Lecture Notes: Fitting a Helical Minibinder to a Mixed Greasy and Polar Site

The target is a YopX protein domain-containing protein from Fusobacterium, and the sequence shown may be one domain of it. The site poses a mixed chemical problem. Phe10, Trp24, Trp63, Leu42, Val43 and Leu60 offer nonpolar surface, which favors side chains that exclude water. Among them lie polar residues such as His13, Ser16 and His55, and loop backbone whose hydrogen-bonding groups need partners. A binder has to serve both kinds of surface at once.

Target sequence: MKWIFRKDKFIEHTGSQHFEKALWVDEADGKEVIFKDENFGLVKGVGVTIVGVFHEYAVLREWCEVVQ

The starting binder is an 89-residue helical minibinder. Its helix 4 supplies most of the contacts, with Ala73 and Leu74 against Trp63, Asn77 at Trp24, Tyr57 and Ala58, and Arg84 at His55 and Glu56. Helices 2 and 3 add Glu15, near Ser16 and Phe19, and Asp52 and Leu55, near Leu42.

Starting binder: SFSEEELEELLKDPEKLAIALAAEAIEAVKNSRLSVEEKEEIGKERIVEIADELLREHANTEETRRTIITAAALAINLMFEIVRNVLSQ

Computed backbone of the complex, before any changes:
């Protein structure tokens, strides 16, 4: 099971014109996200690896497509 | 901290809340002599701390809970970008 970041899901979920223009969003689109911490309790584990993206970004599962 | 009136508005708008949270984190680190990595970690910790308080005290609906969580993630990424591109030494 893989989590693939999808720009269209990000835009749909956030509904924001300002955040959809962030350059990292374009770079991340179509890339696998590695969720190292499954516990999102009171907003924990927000540092995730996006494969092929140099910097870490906080990514929500709602922004990703699940691929088998 | 936010007044009750400010908070009512912010909890209805994840974009505005994200900007407010990022501003709080930036204030915590902008005049420090810390490394980029240390600023990112402290800023993230500050945003998570505020978001945890909001979740405990104000997340009385699923919609408000989702707003706070979404705003926290957006705020962390906005703070990372500011630290990396504006506050880097």
């Amino acid at each position: 099971m893989k989590w693939i970041f999808r720009k269209d899901k990000f835009i749909e979920h956030t509904g924001s014109q300002h955040f959809e223009k962030a350059l990292w969003v374009d770079e991340a689109d179509g890339k696998e996200v590695i969720f190292k911490d499954e516990n999102f309790g009171l907003v924990k584990g927000v540092g995730v690896t996006i494969v092929g993206v140099f910097h870490e970004y906080a990514v929500l599962r709602e922004w990703c497509e699940v691929v088998q | 901290s936010f007044s009750e009136e400010e908070l009512e508005e912010l909890l209805k708008d994840p974009e505005k809340l994200a900007i407010a949270l990022a501003a709080e984190a930036i204030e915590a680190v902008k005049n420090s002599r810390l490394s980029v990595e240390e600023k990112e970690e402290i800023g993230k910790e500050r945003i998570v701390e505020i978001a945890d308080e909001l979740l405990r005290e104000h997340a009385n609906t699923e919609e408000t809970r989702r707003t706070i969580i979404t705003a926290a993630a957006l705020a962390i990424n906005l703070m990372f970008e500011i630290v990396r591109n504006v506050l880097s030494q």

The structures, like every effect on binding described here, were computed with a prediction model, not measured. Each variant was built from the running best, the strongest design by prediction up to that point.

1. The first variant carried V48I, on helix 3 of the binder. The predicted effect was neutral, and the starting design remained the running best. Val48 had no lasting contact with the target, whereas Ile48 reached target Phe40. The added nonpolar contact brought no predicted gain, perhaps because one extra methylene group buries little more surface.

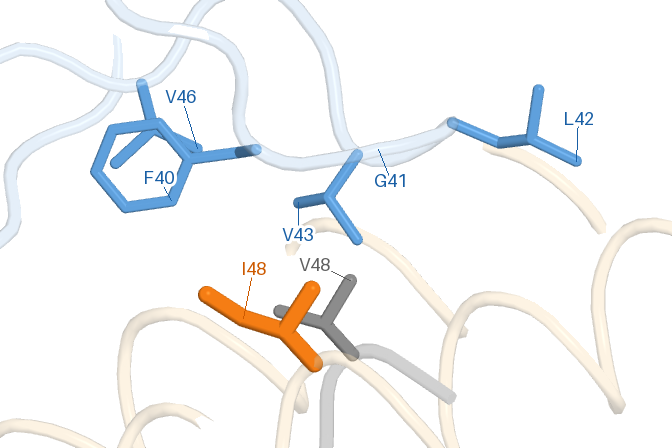
Close-up of V48I, with the old side chain in gray, the new one in orange and target residues Phe40, Gly41, Leu42, Val43 and Val46 in blue. Throughout, dashed lines are the polar contacts of just the one model drawn; only those that persist from model to model count as bonds in the text.

2. The next variant combined S1G, in the loop at the binder's start, with E81F, near the end of helix 4. The modelled interface neither improved nor deteriorated, so the running best was kept. Residue 1 touched nothing on the target before or after. Glu81 had lain against target Trp24, and Phe81 lost that contact. An aromatic ring near a tryptophan does not guarantee stacking, and here none was modelled.

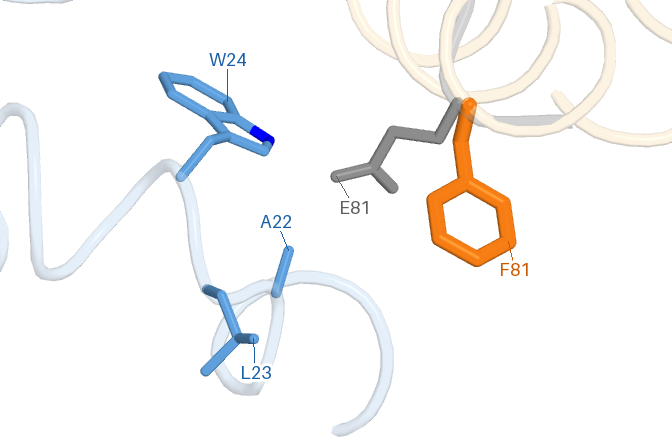
Close-up of E81F beside target residues Ala22, Leu23 and Trp24.

3. A72M and E81D were then introduced together, both on helix 4. This variant was predicted to strengthen binding, and it became the running best. Ala72 had made only slight contact with target Val43; Met72 covered both Phe40 and Val43. Asp81 kept the contact with Trp24, added Leu23, and its side chain hydrogen-bonded to the backbone of both. Longer nonpolar reach and new polar pairing are each plausible reasons, but the pair was not separated, so neither can be given the credit.

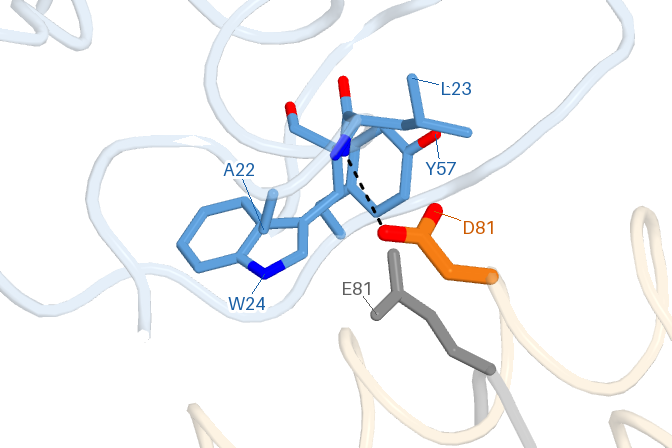
Close-up of E81D beside target residues Ala22, Leu23, Trp24 and Tyr57.

4. L78M changed another helix 4 residue. The variant was about as likely to bind as the running best, by the model, and did not replace it. Leu78 rested against target Phe19, and so did Met78. The two side chains are similar in size and both nonpolar, which probably explains the even result.

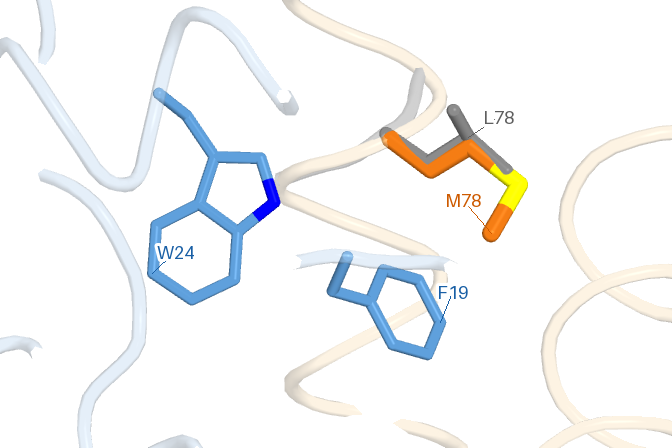
Close-up of L78M beside target residues Phe19 and Trp24.

5. A73F and L74R altered two neighboring residues at the center of helix 4. The pair was predicted to weaken binding severely, and the running best stood. Ala73 had sat against target Ala58 and Trp63, and Leu74 against Phe10, Phe19 and Trp63. The model could not place the variant reliably, so its new contacts cannot be read. A bulky ring in place of a methyl group and a charge in place of a nonpolar chain are both likely to be costly here, but their shares are unknown.

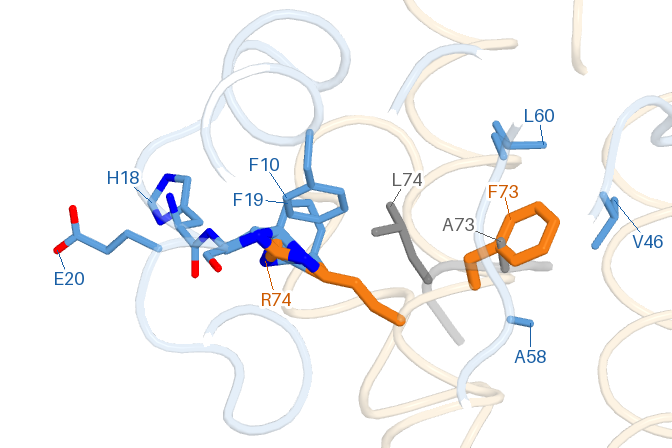
Close-up of A73F and L74R beside target residues Phe10, His18, Phe19, Glu20, Val46, Ala58 and Leu60.

6. L55Y tested a helix 3 position on its own. The predicted effect was strongly negative, and the substitution was not carried forward. Leu55 had only grazed target Val43, while Tyr55 made fuller contact with it, and binder Arg84 gained a hydrogen bond to target Tyr57. The contacts therefore do not explain the loss; the greater bulk of the aromatic side chain may be poorly tolerated.

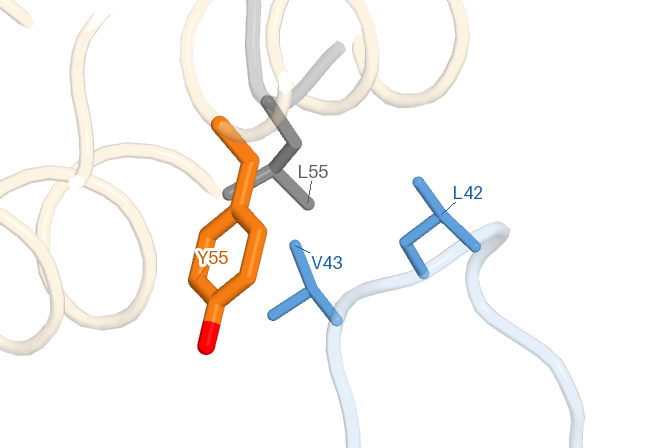
Close-up of L55Y beside target residues Leu42 and Val43.

7. A18E, on helix 2, was joined with K44Y, on helix 3. The modelled interface deteriorated sharply, leaving the running best in place. Glu18 leaned on target Phe19, which Ala18 had scarcely met. Lys44 had lain along target Phe40, but Tyr44 made only slight contact with Gly47. Val48 and Met72 also lost Phe40, and Asp52 lost its hydrogen bond to the backbone of Leu42. The broad loss of contacts around Phe40 fits the outcome, though the pair does not show which substitution caused it.

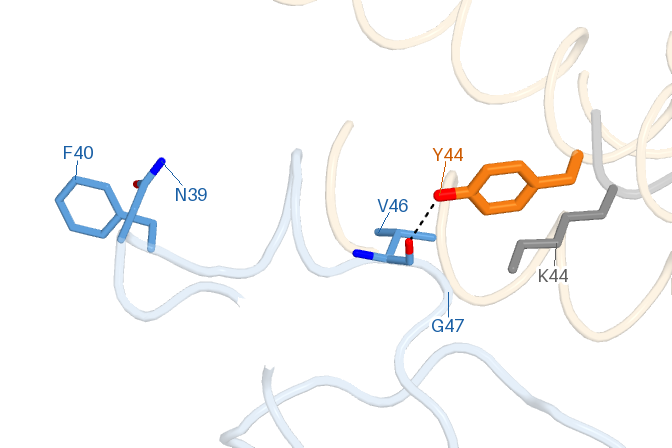
Close-up of K44Y beside target residues Asn39, Phe40, Val46 and Gly47.

8. E15H, on helix 2, was paired with N77I, on helix 4. The complex was predicted to be greatly destabilized, and the running best did not change. Glu15 had hydrogen-bonded to target Ser16; His15 instead bonded to the backbone of Thr14. Asn77 had touched Trp24, Tyr57 and Ala58, with its side chain hydrogen-bonded to the backbone of Ala58. Ile77 gained Phe10 and Trp63 but gave up that bond. Losing it is a reasonable suspect, although two positions had changed.

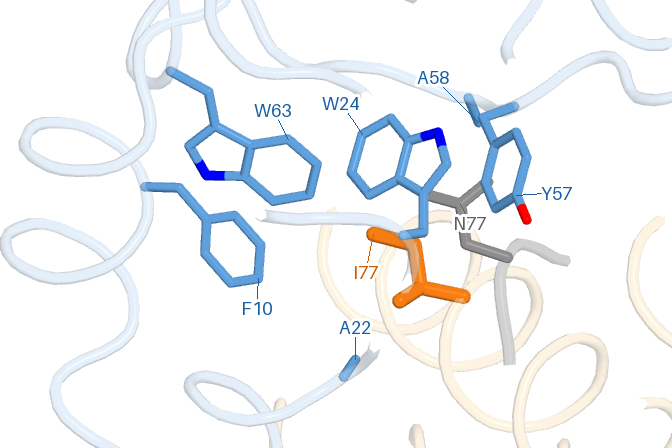
Close-up of N77I, from the variant that also carried E15H, beside target residues Phe10, Ala22, Trp24, Tyr57, Ala58 and Trp63.

9. N77I was next made alone. It was much less likely to bind than the running best, by the model, and was set aside. Ile77 again met Phe10, Trp24 and Trp63, this time keeping Tyr57, while the hydrogen bond to the Ala58 backbone disappeared. Binder Ile76 also lost Ala58. This single substitution was enough for a large predicted loss. The likely reason is that a purely hydrocarbon side chain cannot replace the amide's hydrogen bond.

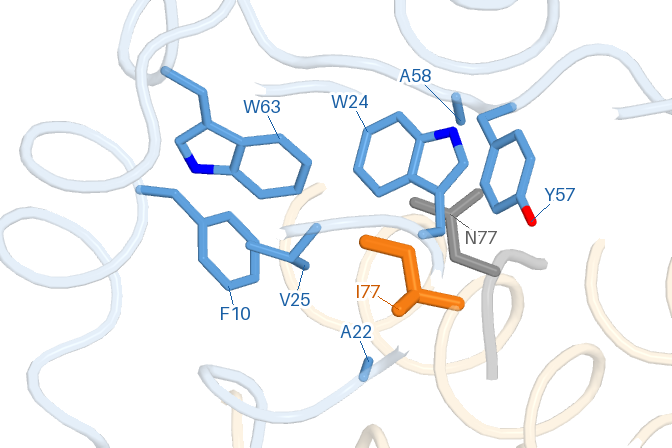
Close-up of N77I alone beside target residues Phe10, Ala22, Trp24, Val25, Tyr57, Ala58 and Trp63.

10. E15S and D52Y changed helices 2 and 3 together. They were predicted to weaken binding, by a clear but not extreme margin, and the running best was retained. Ser15 kept the hydrogen bond to target Ser16 and the contact with Phe19. Asp52 had touched Gly41 and Leu42 and hydrogen-bonded to the Leu42 backbone; Tyr52 bonded to Asp37 and Asn39 instead. Losing the Leu42 pairing may have mattered, but the pair leaves this unproven.

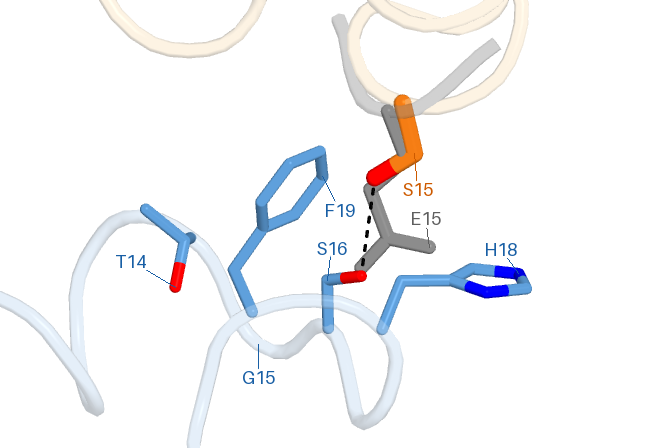
Close-up of E15S beside target residues Thr14, Gly15, Ser16, His18 and Phe19.

11. E40M replaced a charged residue on helix 3 with a nonpolar one. The predicted change was negligible, so the running best was unaltered. Glu40 had hydrogen-bonded to target His55, and Met40 lay against the same residue. Binder Arg84 also gained a salt bridge with target Glu27 and a hydrogen bond to Tyr57. One kind of contact with His55 seems to have compensated for the other.

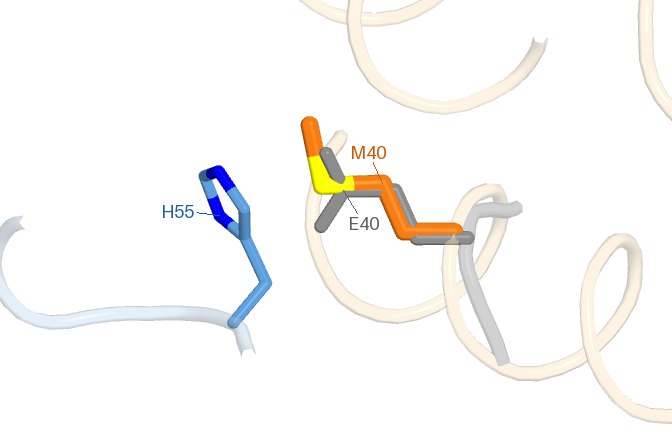
Close-up of E40M beside target residue His55.

12. D52L, on helix 3, came with R66N, on helix 4. The modelled interface became far worse, and neither substitution was kept. Asp52 lost its contacts with Gly41 and Leu42 and its backbone hydrogen bond, and Leu52 found no stable partner. Arg66 had formed a salt bridge with target Glu62, which Asn66, lacking a charge, did not replace. Both losses fit the prediction, and their weights cannot be separated.

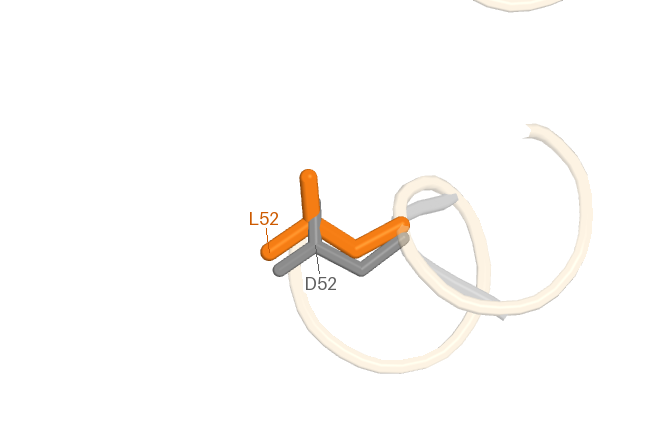
Close-up of D52L, with the old binder laid onto the new pose and no target residue close enough to be drawn.

13. K44N tested helix 3 position 44 alone. The predicted effect was heavily negative, and the running best persisted. Lys44 had covered target Phe40, whereas Asn44 held no stable contact; binder Ile76 also lost Ala58. Asparagine is shorter than lysine and uncharged, so lost reach is a plausible cause.

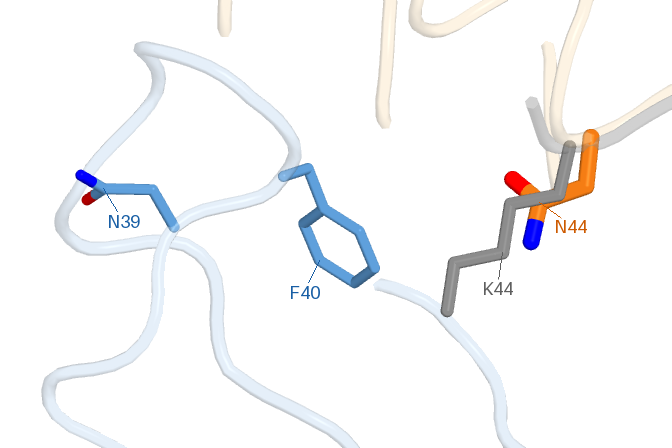
Close-up of K44N beside target residues Asn39 and Phe40.

14. E15N and D52R were tried together on helices 2 and 3. This variant was less likely to bind, by the model, though the drop was moderate, and the running best was not displaced. Asn15 stayed near Ser16 and Phe19 and hydrogen-bonded to the Thr14 backbone. Arg52 only skimmed Gly41 and Leu42, without Asp52's bond to the Leu42 backbone. Reversing the charge at 52 may have contributed, but position 15 had changed too.

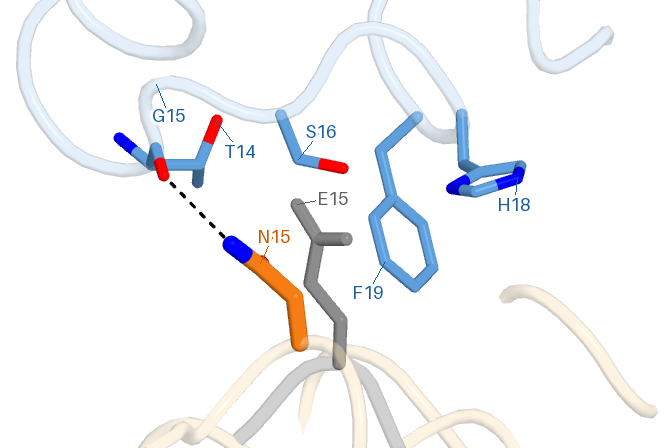
Close-up of E15N beside target residues Thr14, Gly15, Ser16, His18 and Phe19.

15. I69E placed a charged side chain on helix 4. It was predicted to stabilize the complex, and this variant became the running best. Ile69 had rested against target Val43, and Glu69 did the same. The listed contacts do not explain the gain.

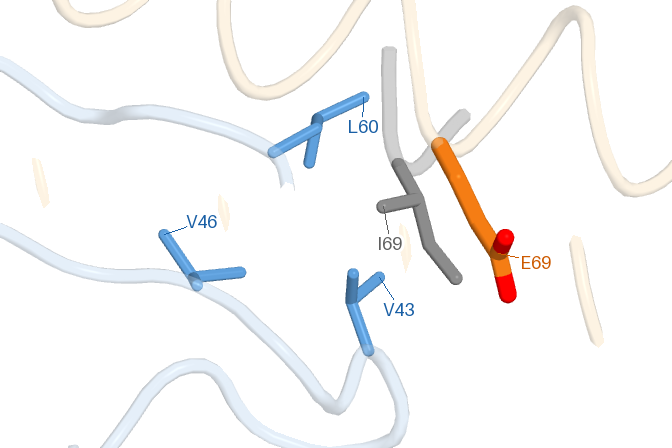
Close-up of I69E beside target residues Val43, Val46 and Leu60.

16. D52F, on helix 3, was combined with A73D, on helix 4. The pair was predicted to weaken binding drastically, and the running best was kept. Asp52 had paired with the Leu42 backbone, and Ala73 had lain against Leu60 and Trp63. No trustworthy placement emerged for the variant, so its contacts are unknown. A charge beside Trp63 is one plausible problem and the loss of Asp52 another.

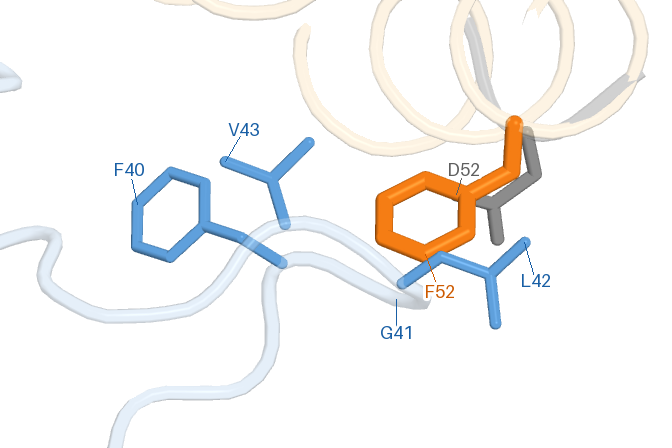
Close-up of D52F, with the variant laid onto the earlier design's pose, beside target residues Phe40, Gly41, Leu42 and Val43.

17. I76E put a carboxylate on helix 4. The predicted effect was negative and large, so the substitution was dropped. Ile76 had bridged target Phe40 and Ala58; Glu76 kept only Ala58. Lys44 lost Phe40, Glu69 lost Val43 and Thr70 lost Thr14. A charged group is probably a poor replacement for a nonpolar one against this surface.

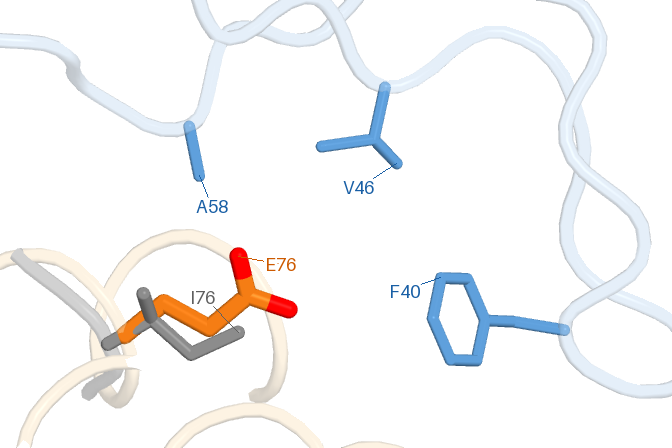
Close-up of I76E beside target residues Phe40, Val46 and Ala58.

18. L55F and N77F placed aromatic rings on helices 3 and 4. The modelled interface deteriorated greatly, and the running best was unchanged. Phe55 touched Leu42 and added Val43. Phe77 met Trp24, Tyr57 and Trp63 but lost the hydrogen bond to the Ala58 backbone, and Arg84 lost its own to the Glu56 backbone. More aromatic contact evidently did not make up for the lost polar pairing, though the pair hides each ring's share.

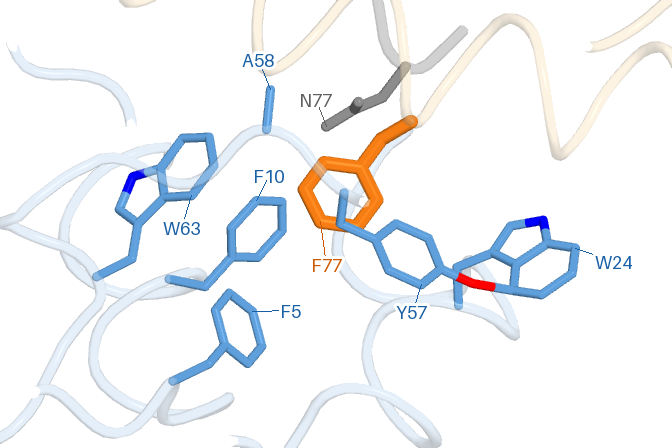
Close-up of N77F beside target residues Phe5, Phe10, Trp24, Tyr57, Ala58 and Trp63.

19. T70F and R84F again brought in two rings, both on helix 4. Together they were predicted to destabilize the complex badly, and the running best survived. Phe70 kept His13 and Thr14 and added Leu60 and Trp63. Phe84 still touched His55 but could not reproduce Arg84's hydrogen bond to the Glu56 backbone. That loss is a likely contributor, but the effects were not separated.

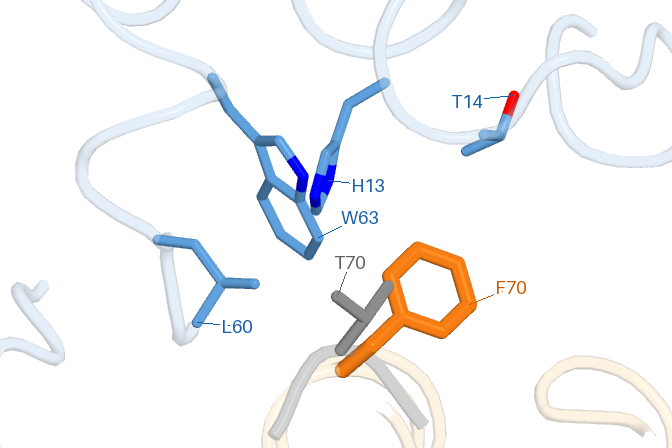
Close-up of T70F beside target residues His13, Thr14, Leu60 and Trp63.

The overall best was the I69E variant, which also carried A72M and E81D. By prediction it was far better than the starting design.

Final binder: SFSEEELEELLKDPEKLAIALAAEAIEAVKNSRLSVEEKEEIGKERIVEIADELLREHANTEETRRTIETAMALAINLMFDIVRNVLSQ

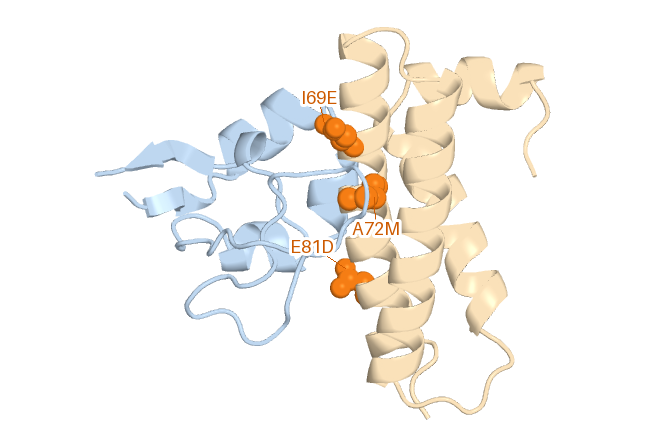
The whole final complex, with the target in pale blue, the binder in pale orange and the side chains that differ from the start as orange spheres.

What this target wants from a binder, as far as the predictions show, is nonpolar cover with polar groups kept at specific points. The clearest case is Asn77: the predictions favor a side chain that can hydrogen-bond to the Ala58 backbone, since Ile alone, and Phe within a pair, both fared far worse. Position 44 favors lysine's long reach over Phe40; Asn alone failed by a large margin, as did a pair containing Tyr. Position 76 favors a nonpolar side chain between Phe40 and Ala58, and Glu is best avoided there. Position 55 favors leucine over the larger aromatics Tyr and, less certainly, Phe.

Other lessons rest on paired substitutions. Keeping Asp52, with its bond to the Leu42 backbone, is favored because every variant that replaced it did worse, but it never changed alone. The same caution covers small Ala73 and nonpolar Leu74 near Trp63, and Arg84 at the Glu56 backbone. Met72 and Asp81 were favored together; in the final model Met72 still covers Phe40 and Val43, while Asp81 has no listed contact. Glu69 was favored on its own, for reasons the contacts do not reveal.

Positions 40, 48 and 78 tolerated the one substitution each received, so they look less decisive. Above all, the predictions warn against trading a well-placed hydrogen bond for more greasy or aromatic contact.